A nanobody against a MoaD/ThiS family protein from Nonomuraea

The most distinctive residue of this site is a phenylalanine near the target's C terminus, in a loop just after a pair of prolines. The target is a MoaD/ThiS family protein from Nonomuraea, and the binder is a 116-residue nanobody. Every structure and binding outcome here is a computational prediction, and none comes from an assay.

Target sequence: MALGKVRYWAAAKQAAGVAEETFEAATLGELMTKITENRAELARIVSRSSFLIDGSPVGKRPHDEVPLGDGVTVEVLPPFAGG

Starting nanobody, numbered sequentially along the chain rather than by an antibody scheme: QVQLQESGGGLVQPGGSLRLSCAASGDVASIGHVGWYRQSPGKQRELVATISSGGITDHVYSVKGRFTISRENAKNAWYLQMNSLKPEDTGVYYCHALTRSLIASWGQGTQVTVSS

The two are predicted to dock like this:
């Protein structure tokens, strides 16, 4: 279980209604569940977003297998615009 | 792979301006997001501004209205225009690129010092 901060950018910030919030979660999957609960618009954006953990991309790892450490910052970057 | 090189840092008085540049080489067409991180003395690096390949920008509240991230497609370059600089803005500024394949690259960092 880790105490950390999730930060929202661009459309994710707009959907969350806040720029950042603190959290307590052991994995990225747990965090994603907590932040999307009762937040349908945010859930839609998060499902298509990229995530950075202290600047490092999560990639394609299953979110429940991504551990979060104490003091971590998770950045939520909404989908890349076109190509 | 993407390689990044920052420039434009320096010593400036409070209220002054600097423009940081980030030149990219390699597989630049693959870049989905570019961001500027800063690392203040004794603190972790923090993302302060980001721009997507589609041109959508965002900034943290503490720099909004003072810093502007931008992009010059013809030169594969990104900029951070920093106006109304404060001592709190002192730190090492890093360019960070995230590809659409979710691979991150960092520049070497450029020092910005705001002191009278």
């Amino acid at each position: 279980m880790a105490l950390g901060k999730v930060r929202y950018w661009a459309a994710a910030k707009q959907a969350a209604g806040v720029a950042e919030e603190t959290f307590e979660a052991a994995t990225l999957g747990e965090l994603m569940t907590k932040i999307t609960e009762n937040r349908a618009e945010l859930a839609r954006i998060v499902s298509r977003s990229s995530f950075l953990i202290d600047g490092s991309p999560v990639g394609k790892r299953p979110h429940d297998e991504v551990p979060l450490g104490d003091g971590v910052t998770v950045e939520v970057l909404p989908p890349f615009a076109g190509g | 792979q993407v390689q990044l090189q920052e420039s434009g840092g320096g010593l400036v008085q409070p209220g002054g301006s600097l423009r940081l540049s980030c030149a990219a080489s390699g597989d630049v067409a693959s870049i989905g997001h570019v961001g500027w991180y800063r690392q203040s003395p004794g603190k972790q690096r923090e993302l302060v501004a980001t721009i997507s390949s589609g041109g959508i920008t965002d900034h943290v509240y503490s720099v909004k209205g003072r810093f502007t991230i931008s992009r010059e497609n013809a030169k594969n370059a990104w900029y951070l225009q920093m106006n109304s600089l404060k001592p709190e803005d002192t730190g090492v500024y890093y360019c960070h690129a995230l590809t659409r394949s979710l691979i991150a690259s960092w520049g070497q960092g450029t020092q910005v010092t705001v002191s009278s």

That phenylalanine is target F80, and in the starting model binder H33, L98, R100 and L102 gather around it. Binder L47, T50, D58 and V60 lie against a second aromatic residue, target W9, while CDR3 and the framework cover target L52, G55 and P57. Each design is made from the incumbent, the best so far, and compared with it.

1. I56→E + R100→W yields a binder predicted to grip the target far less firmly than the incumbent. Binder I56 in CDR2 only grazes target A10, whereas R100 in CDR3 rests on target F80. With an acid at the first position and a bulky indole at the second, the model finds no convincing way to dock the nanobody. Either mutation could be responsible, and the starting design stays.

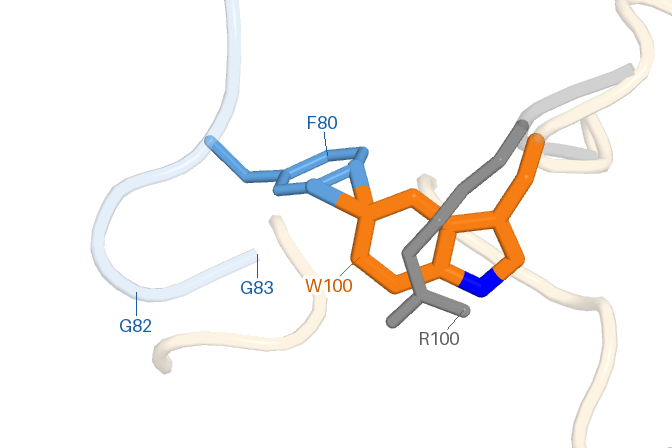
R100→W near target F80, G82 and G83, with the old side chain gray, the new one orange and target residues blue. Dashes in these pictures mark polar contacts in a single prediction; only those that persist from model to model count as bonds in the text.

2. For G54→Y + H59→I, the prediction is a large setback. Both positions are in CDR2 and at the fringe of the interface, G54 brushing target A81 and H59 brushing target W9 and K13. No reliable complex emerges. The loop may need glycine's backbone freedom, but the pair does not isolate that effect.

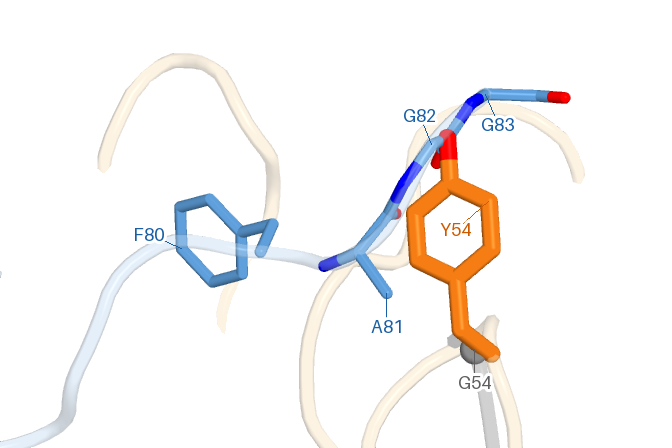
G54→Y laid onto the incumbent's pose, with target F80, A81, G82 and G83.

3. Per the model, A104→E probably impairs recognition of the target severely. This CDR3 alanine sets its methyl group against the ring of target P57, and the glutamate variant has no dependable pose. I infer that a snug, nonpolar contact is a poor place for a longer, charged side chain.

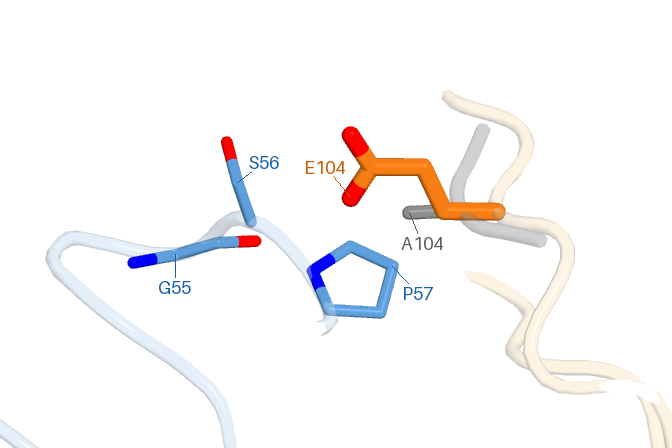
A104→E beside target G55, S56 and P57.

4. From what the model says, S53→M likely diminishes binding. The CDR2 serine lightly touches target F80 and A81, while the methionine makes no lasting contact with the target. The extra hydrophobic length seems to find nothing to settle against, so serine stays.

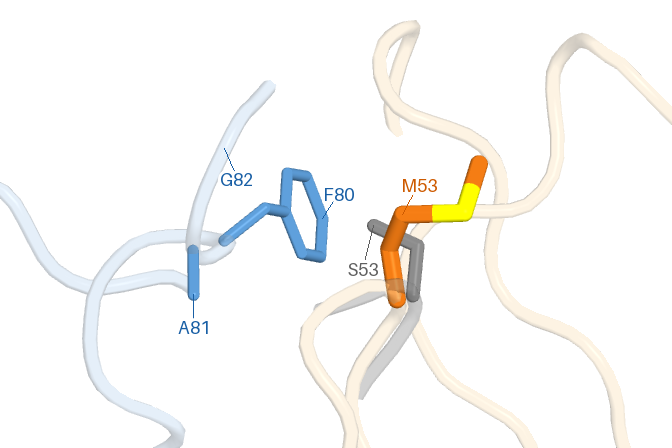
S53→M with target F80, A81 and G82.

5. With S52→L + S53→N, predicted binding is about unchanged. In CDR2, S52 has no consistent partner, but leucine there reaches target P78. N53 turns serine's light touch into packing against target F80 and A81, and hydrogen-bonds to the A81 backbone. Meanwhile binder H96 loses its packing on target L52. The gains and the loss may offset each other, and neither mutation is carried forward.

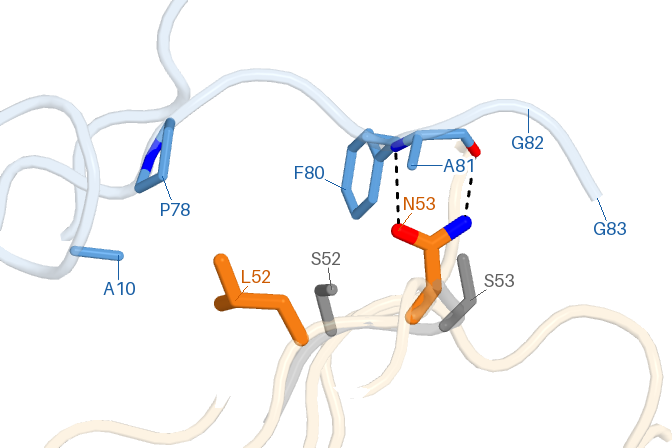
S52→L + S53→N with target A10, P78, F80, A81, G82 and G83.

6. L98→M gives a binder expected to hold the target much more weakly than the incumbent. L98 in CDR3 bridges target L52, P57 and F80, tying the strand surface to the C-terminal loop. Methionine is similarly hydrophobic, yet the model can no longer place the binder with confidence. Leucine's compact, branched shape probably matters here.

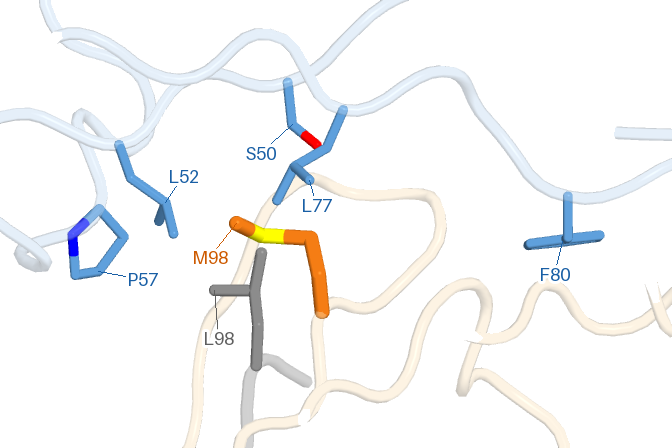
L98→M among target S50, L52, P57, L77 and F80.

7. L98→F amounts to a major predicted setback. An aromatic ring now replaces the leucine between target L52, P57 and F80, and again there is no trustworthy complex. Since a flexible chain and a larger, flat ring both fare badly, this hollow appears to select for shape as well as hydrophobicity.

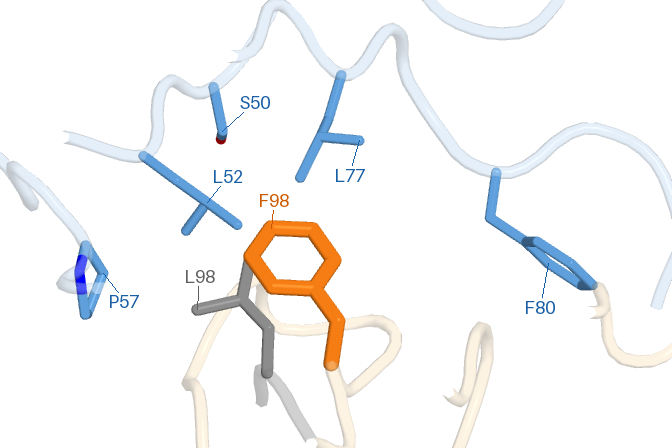
L98→F among target S50, L52, P57, L77 and F80.

8. The model suggests that S53→D + D58→S sharply impairs recognition. In the incumbent, CDR2's D58 lies against target W9 and A10, hydrogen-bonds to the A10 backbone and forms a salt bridge with target K13. Serine cannot supply that charge, and the other mutation puts an acid beside target F80 and A81. The docking becomes uncertain. I suspect the loss of D58, though the two effects cannot be separated.

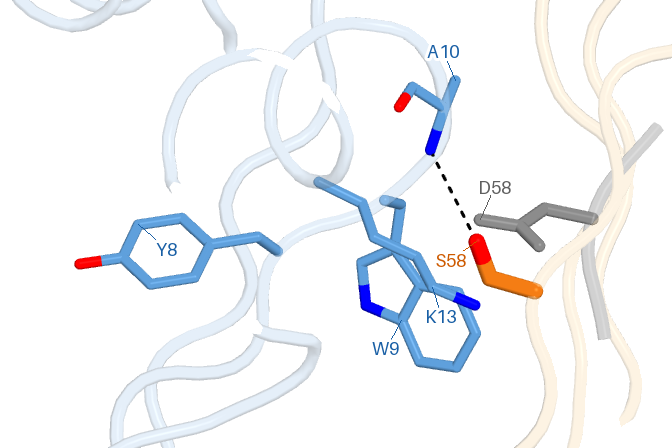
D58→S with target Y8, W9, A10 and K13.

9. By the model's account, G32→L + A104→W likely diminishes binding a great deal. G32 in CDR1 skims target F80, and A104 sits on target P57. Both mutations add bulk where the incumbent has almost none, and no credible pose results. Crowding at either position would be a reasonable explanation.

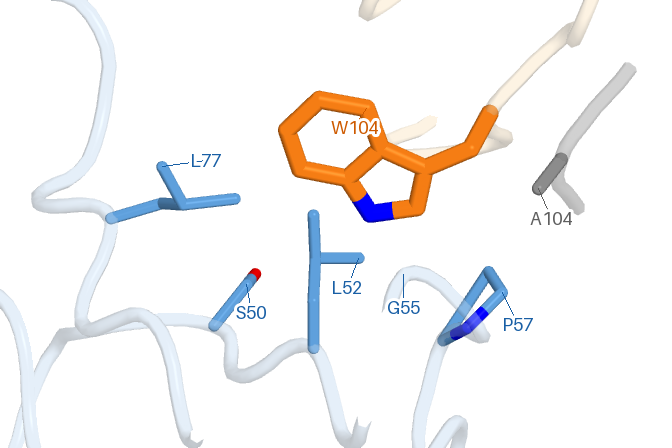
A104→W with target S50, L52, G55, P57 and L77.

10. The computed call on H33→G + L102→M is much weaker binding than the incumbent's. H33 in CDR1 nestles against target L77 and F80 and hydrogen-bonds to the backbone of target P78, while L102 in CDR3 touches target G59 and F80. Glycine removes the imidazole entirely, and methionine reshapes another neighbor of F80. The model settles on no binding mode, and the blame cannot be divided.

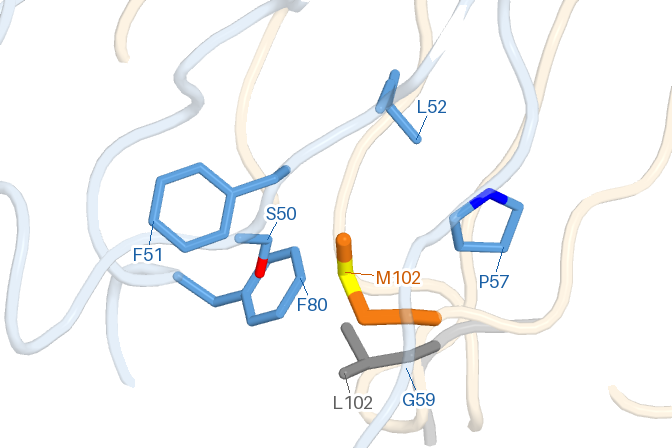
L102→M laid onto the incumbent's pose, with target S50, F51, L52, P57, G59 and F80.

11. I103→R yields a binder predicted to grip the target more firmly than the incumbent. This CDR3 position makes only glancing contact with target P57, before and after, so the contacts do not explain the gain. A charged side chain may simply suit a largely exposed position better than isoleucine does. The R103 design becomes the incumbent.

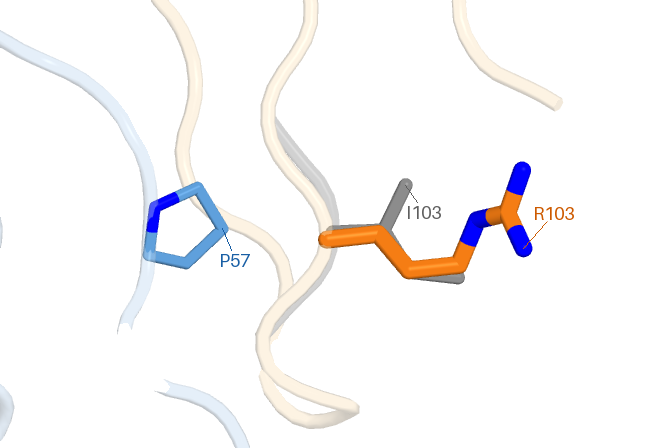
I103→R near target P57.

12. For T99→L + R100→K, the prediction is an improvement. The CDR3 contacts at these positions stay as they were, with residue 99 grazing target F80 and residue 100 lying against it. The differences appear elsewhere: binder S52 and S53 in CDR2 gain hydrogen bonds to the F80 backbone, and L98 gives up its packing on target P57. The pair may let the target's tail seat better against CDR2, though neither mutation can claim that alone. Both join R103 in the incumbent.

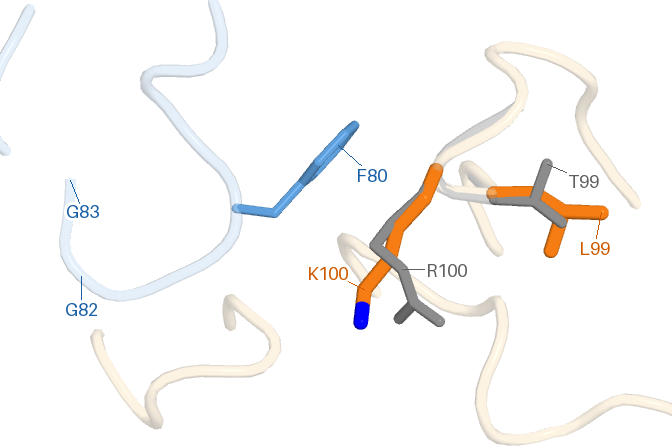
T99→L + R100→K with target F80, G82 and G83.

13. Per the model, G32→Y + D58→Y probably does severe harm to recognition. One tyrosine replaces the CDR1 glycine next to target F80. The other replaces the CDR2 aspartate that engages target W9, A10 and K13, removing the charge needed for the salt bridge. No convincing complex forms. Each position has now been changed in two designs that fare badly, but always alongside another mutation.

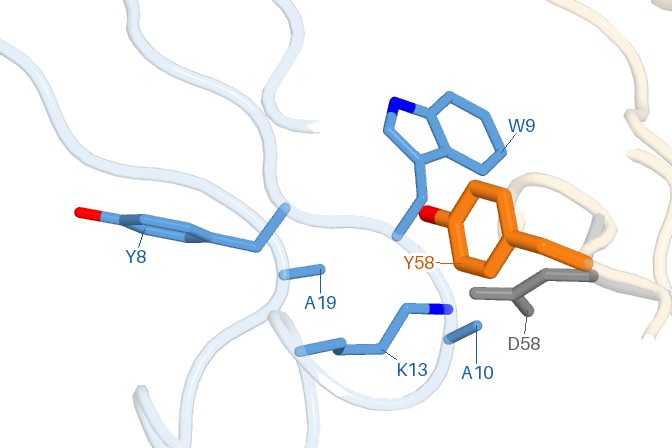
D58→Y laid onto the incumbent's pose, with target Y8, W9, A10, K13 and A19.

14. From what the model says, H96→I + L102→Y likely weakens binding greatly. H96 in CDR3 rests on target L52 and hydrogen-bonds to the backbone of target G55, whereas isoleucine, with no polar side-chain group, merely brushes G55. Y102 keeps leucine's contact with target G59 but trades F80 for target S50 and K60. Binder S52 also loses its hydrogen bond to F80, and S53 its backbone-to-backbone one. The new tyrosine contacts seem a poor exchange for the hold on G55 and F80.

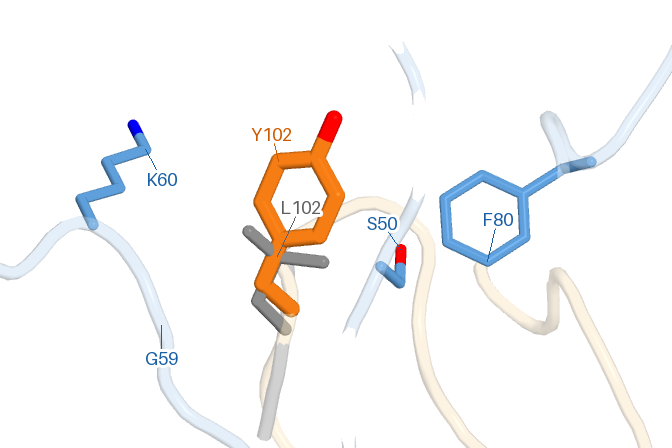
L102→Y with target S50, G59, K60 and F80.

15. With H59→M, predicted binding stays about level with the incumbent's. Histidine and methionine at this CDR2 position both just graze target W9 and K13. That fits a peripheral side chain contributing little, and the incumbent keeps its histidine.

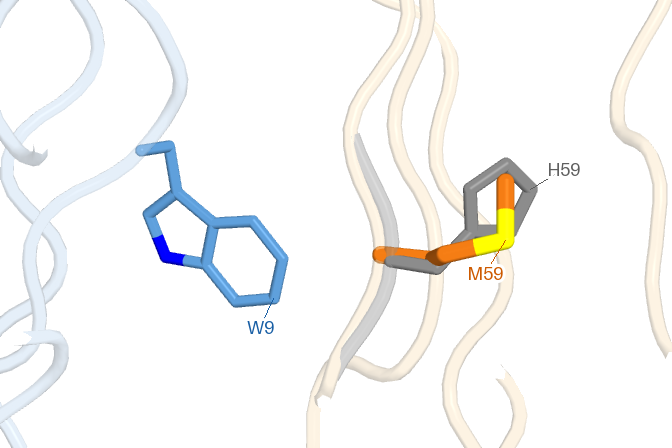
H59→M near target W9.

16. R103→P + A104→G gives a binder expected to hold the target far less firmly. In CDR3, R103 skims target P57 and A104 packs against it. Proline restricts the backbone and removes an amide hydrogen, while glycine loosens it and deletes the contacting methyl group. The pose becomes unreliable, perhaps because this end of CDR3 loses its shape, though either mutation might suffice.

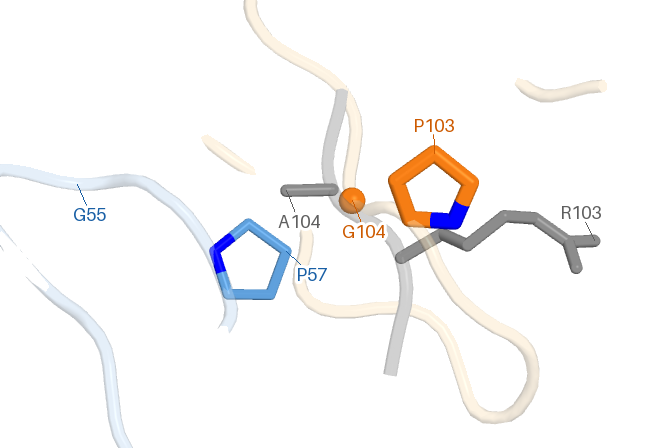
R103→P + A104→G laid onto the incumbent's pose, with target G55 and P57.

17. H33→K comes out as a large predicted setback. Here the CDR1 histidine is changed alone, and the model cannot dock the variant with any assurance. Lysine can donate hydrogen bonds, but it is long, flexible and charged. I infer that a compact ring is better able to fit against target L77 and F80 while bonding to the P78 backbone, which also agrees with the earlier design carrying glycine here.

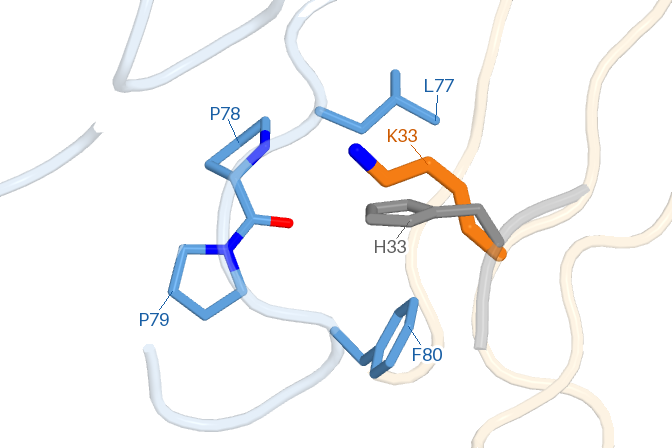
H33→K laid onto the incumbent's pose, with target L77, P78, P79 and F80.

18. The model suggests that G32→V impairs recognition. Valine in CDR1 does pack against target F80, which glycine only skims, and binder L98 regains target P57. However, binder H33 loses its hydrogen bond to the target P78 backbone, S52 loses its bond to F80, and S53 its backbone-to-backbone one. A side chain here appears to nudge the tail away from its polar partners, which could also apply to the leucine and tyrosine tried earlier. Glycine stays.

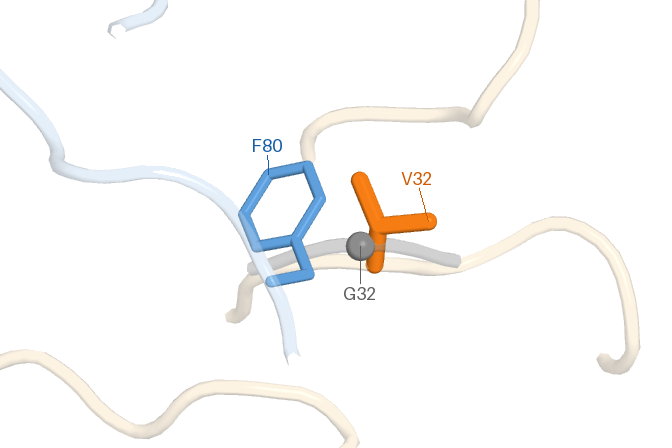
G32→V beside target F80.

The best design overall is number 12, which carries T99→L + R100→K + I103→R. It is predicted to bind far better than the starting nanobody, and its interface is modelled with confidence.

Final sequence: QVQLQESGGGLVQPGGSLRLSCAASGDVASIGHVGWYRQSPGKQRELVATISSGGITDHVYSVKGRFTISRENAKNAWYLQMNSLKPEDTGVYYCHALLKSLRASWGQGTQVTVSS

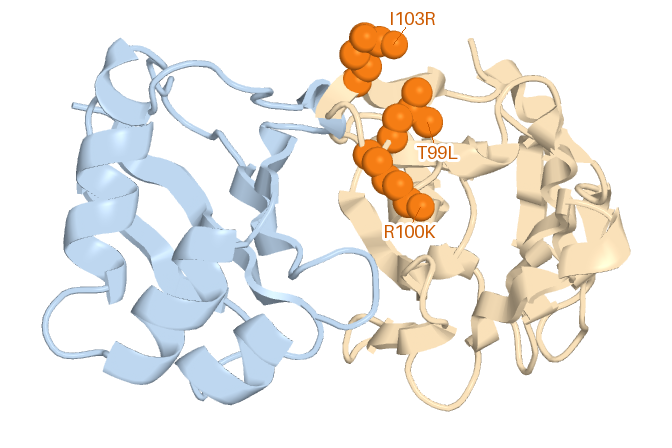
The whole final complex, with the target pale blue, the binder pale orange and the side chains that differ from the start as orange spheres.

What the predictions favor against this target is a binder that holds F80 by both ring and backbone. Binder H33, L98, K100 and L102 surround the ring, while S52, S53 and G54 hydrogen-bond to the backbone. Single mutations make the clearest case for histidine at 33, branched leucine at 98, a small alanine at 104 against target P57, and glycine at 32.

The rest of the modelled interface rests on binder L47, T50 and V60 against target W9, an acid at 58 for target A10 and K13, and H96, Y37 and W106 around target G55. The support for D58, H96 and L102 comes from their contacts and from paired mutations, and the framework contacts and T50 are untested.

The predicted gains come from the CDR3 periphery, with arginine at 103 and the combination of leucine at 99 and lysine at 100, while position 59 tolerates methionine. The predictions argue against added bulk at 32, a long acid at 104, methionine at 53, and even conservative hydrophobic swaps at 98. They also argue against extra packing that costs hydrogen bonds to the backbone of the target's tail.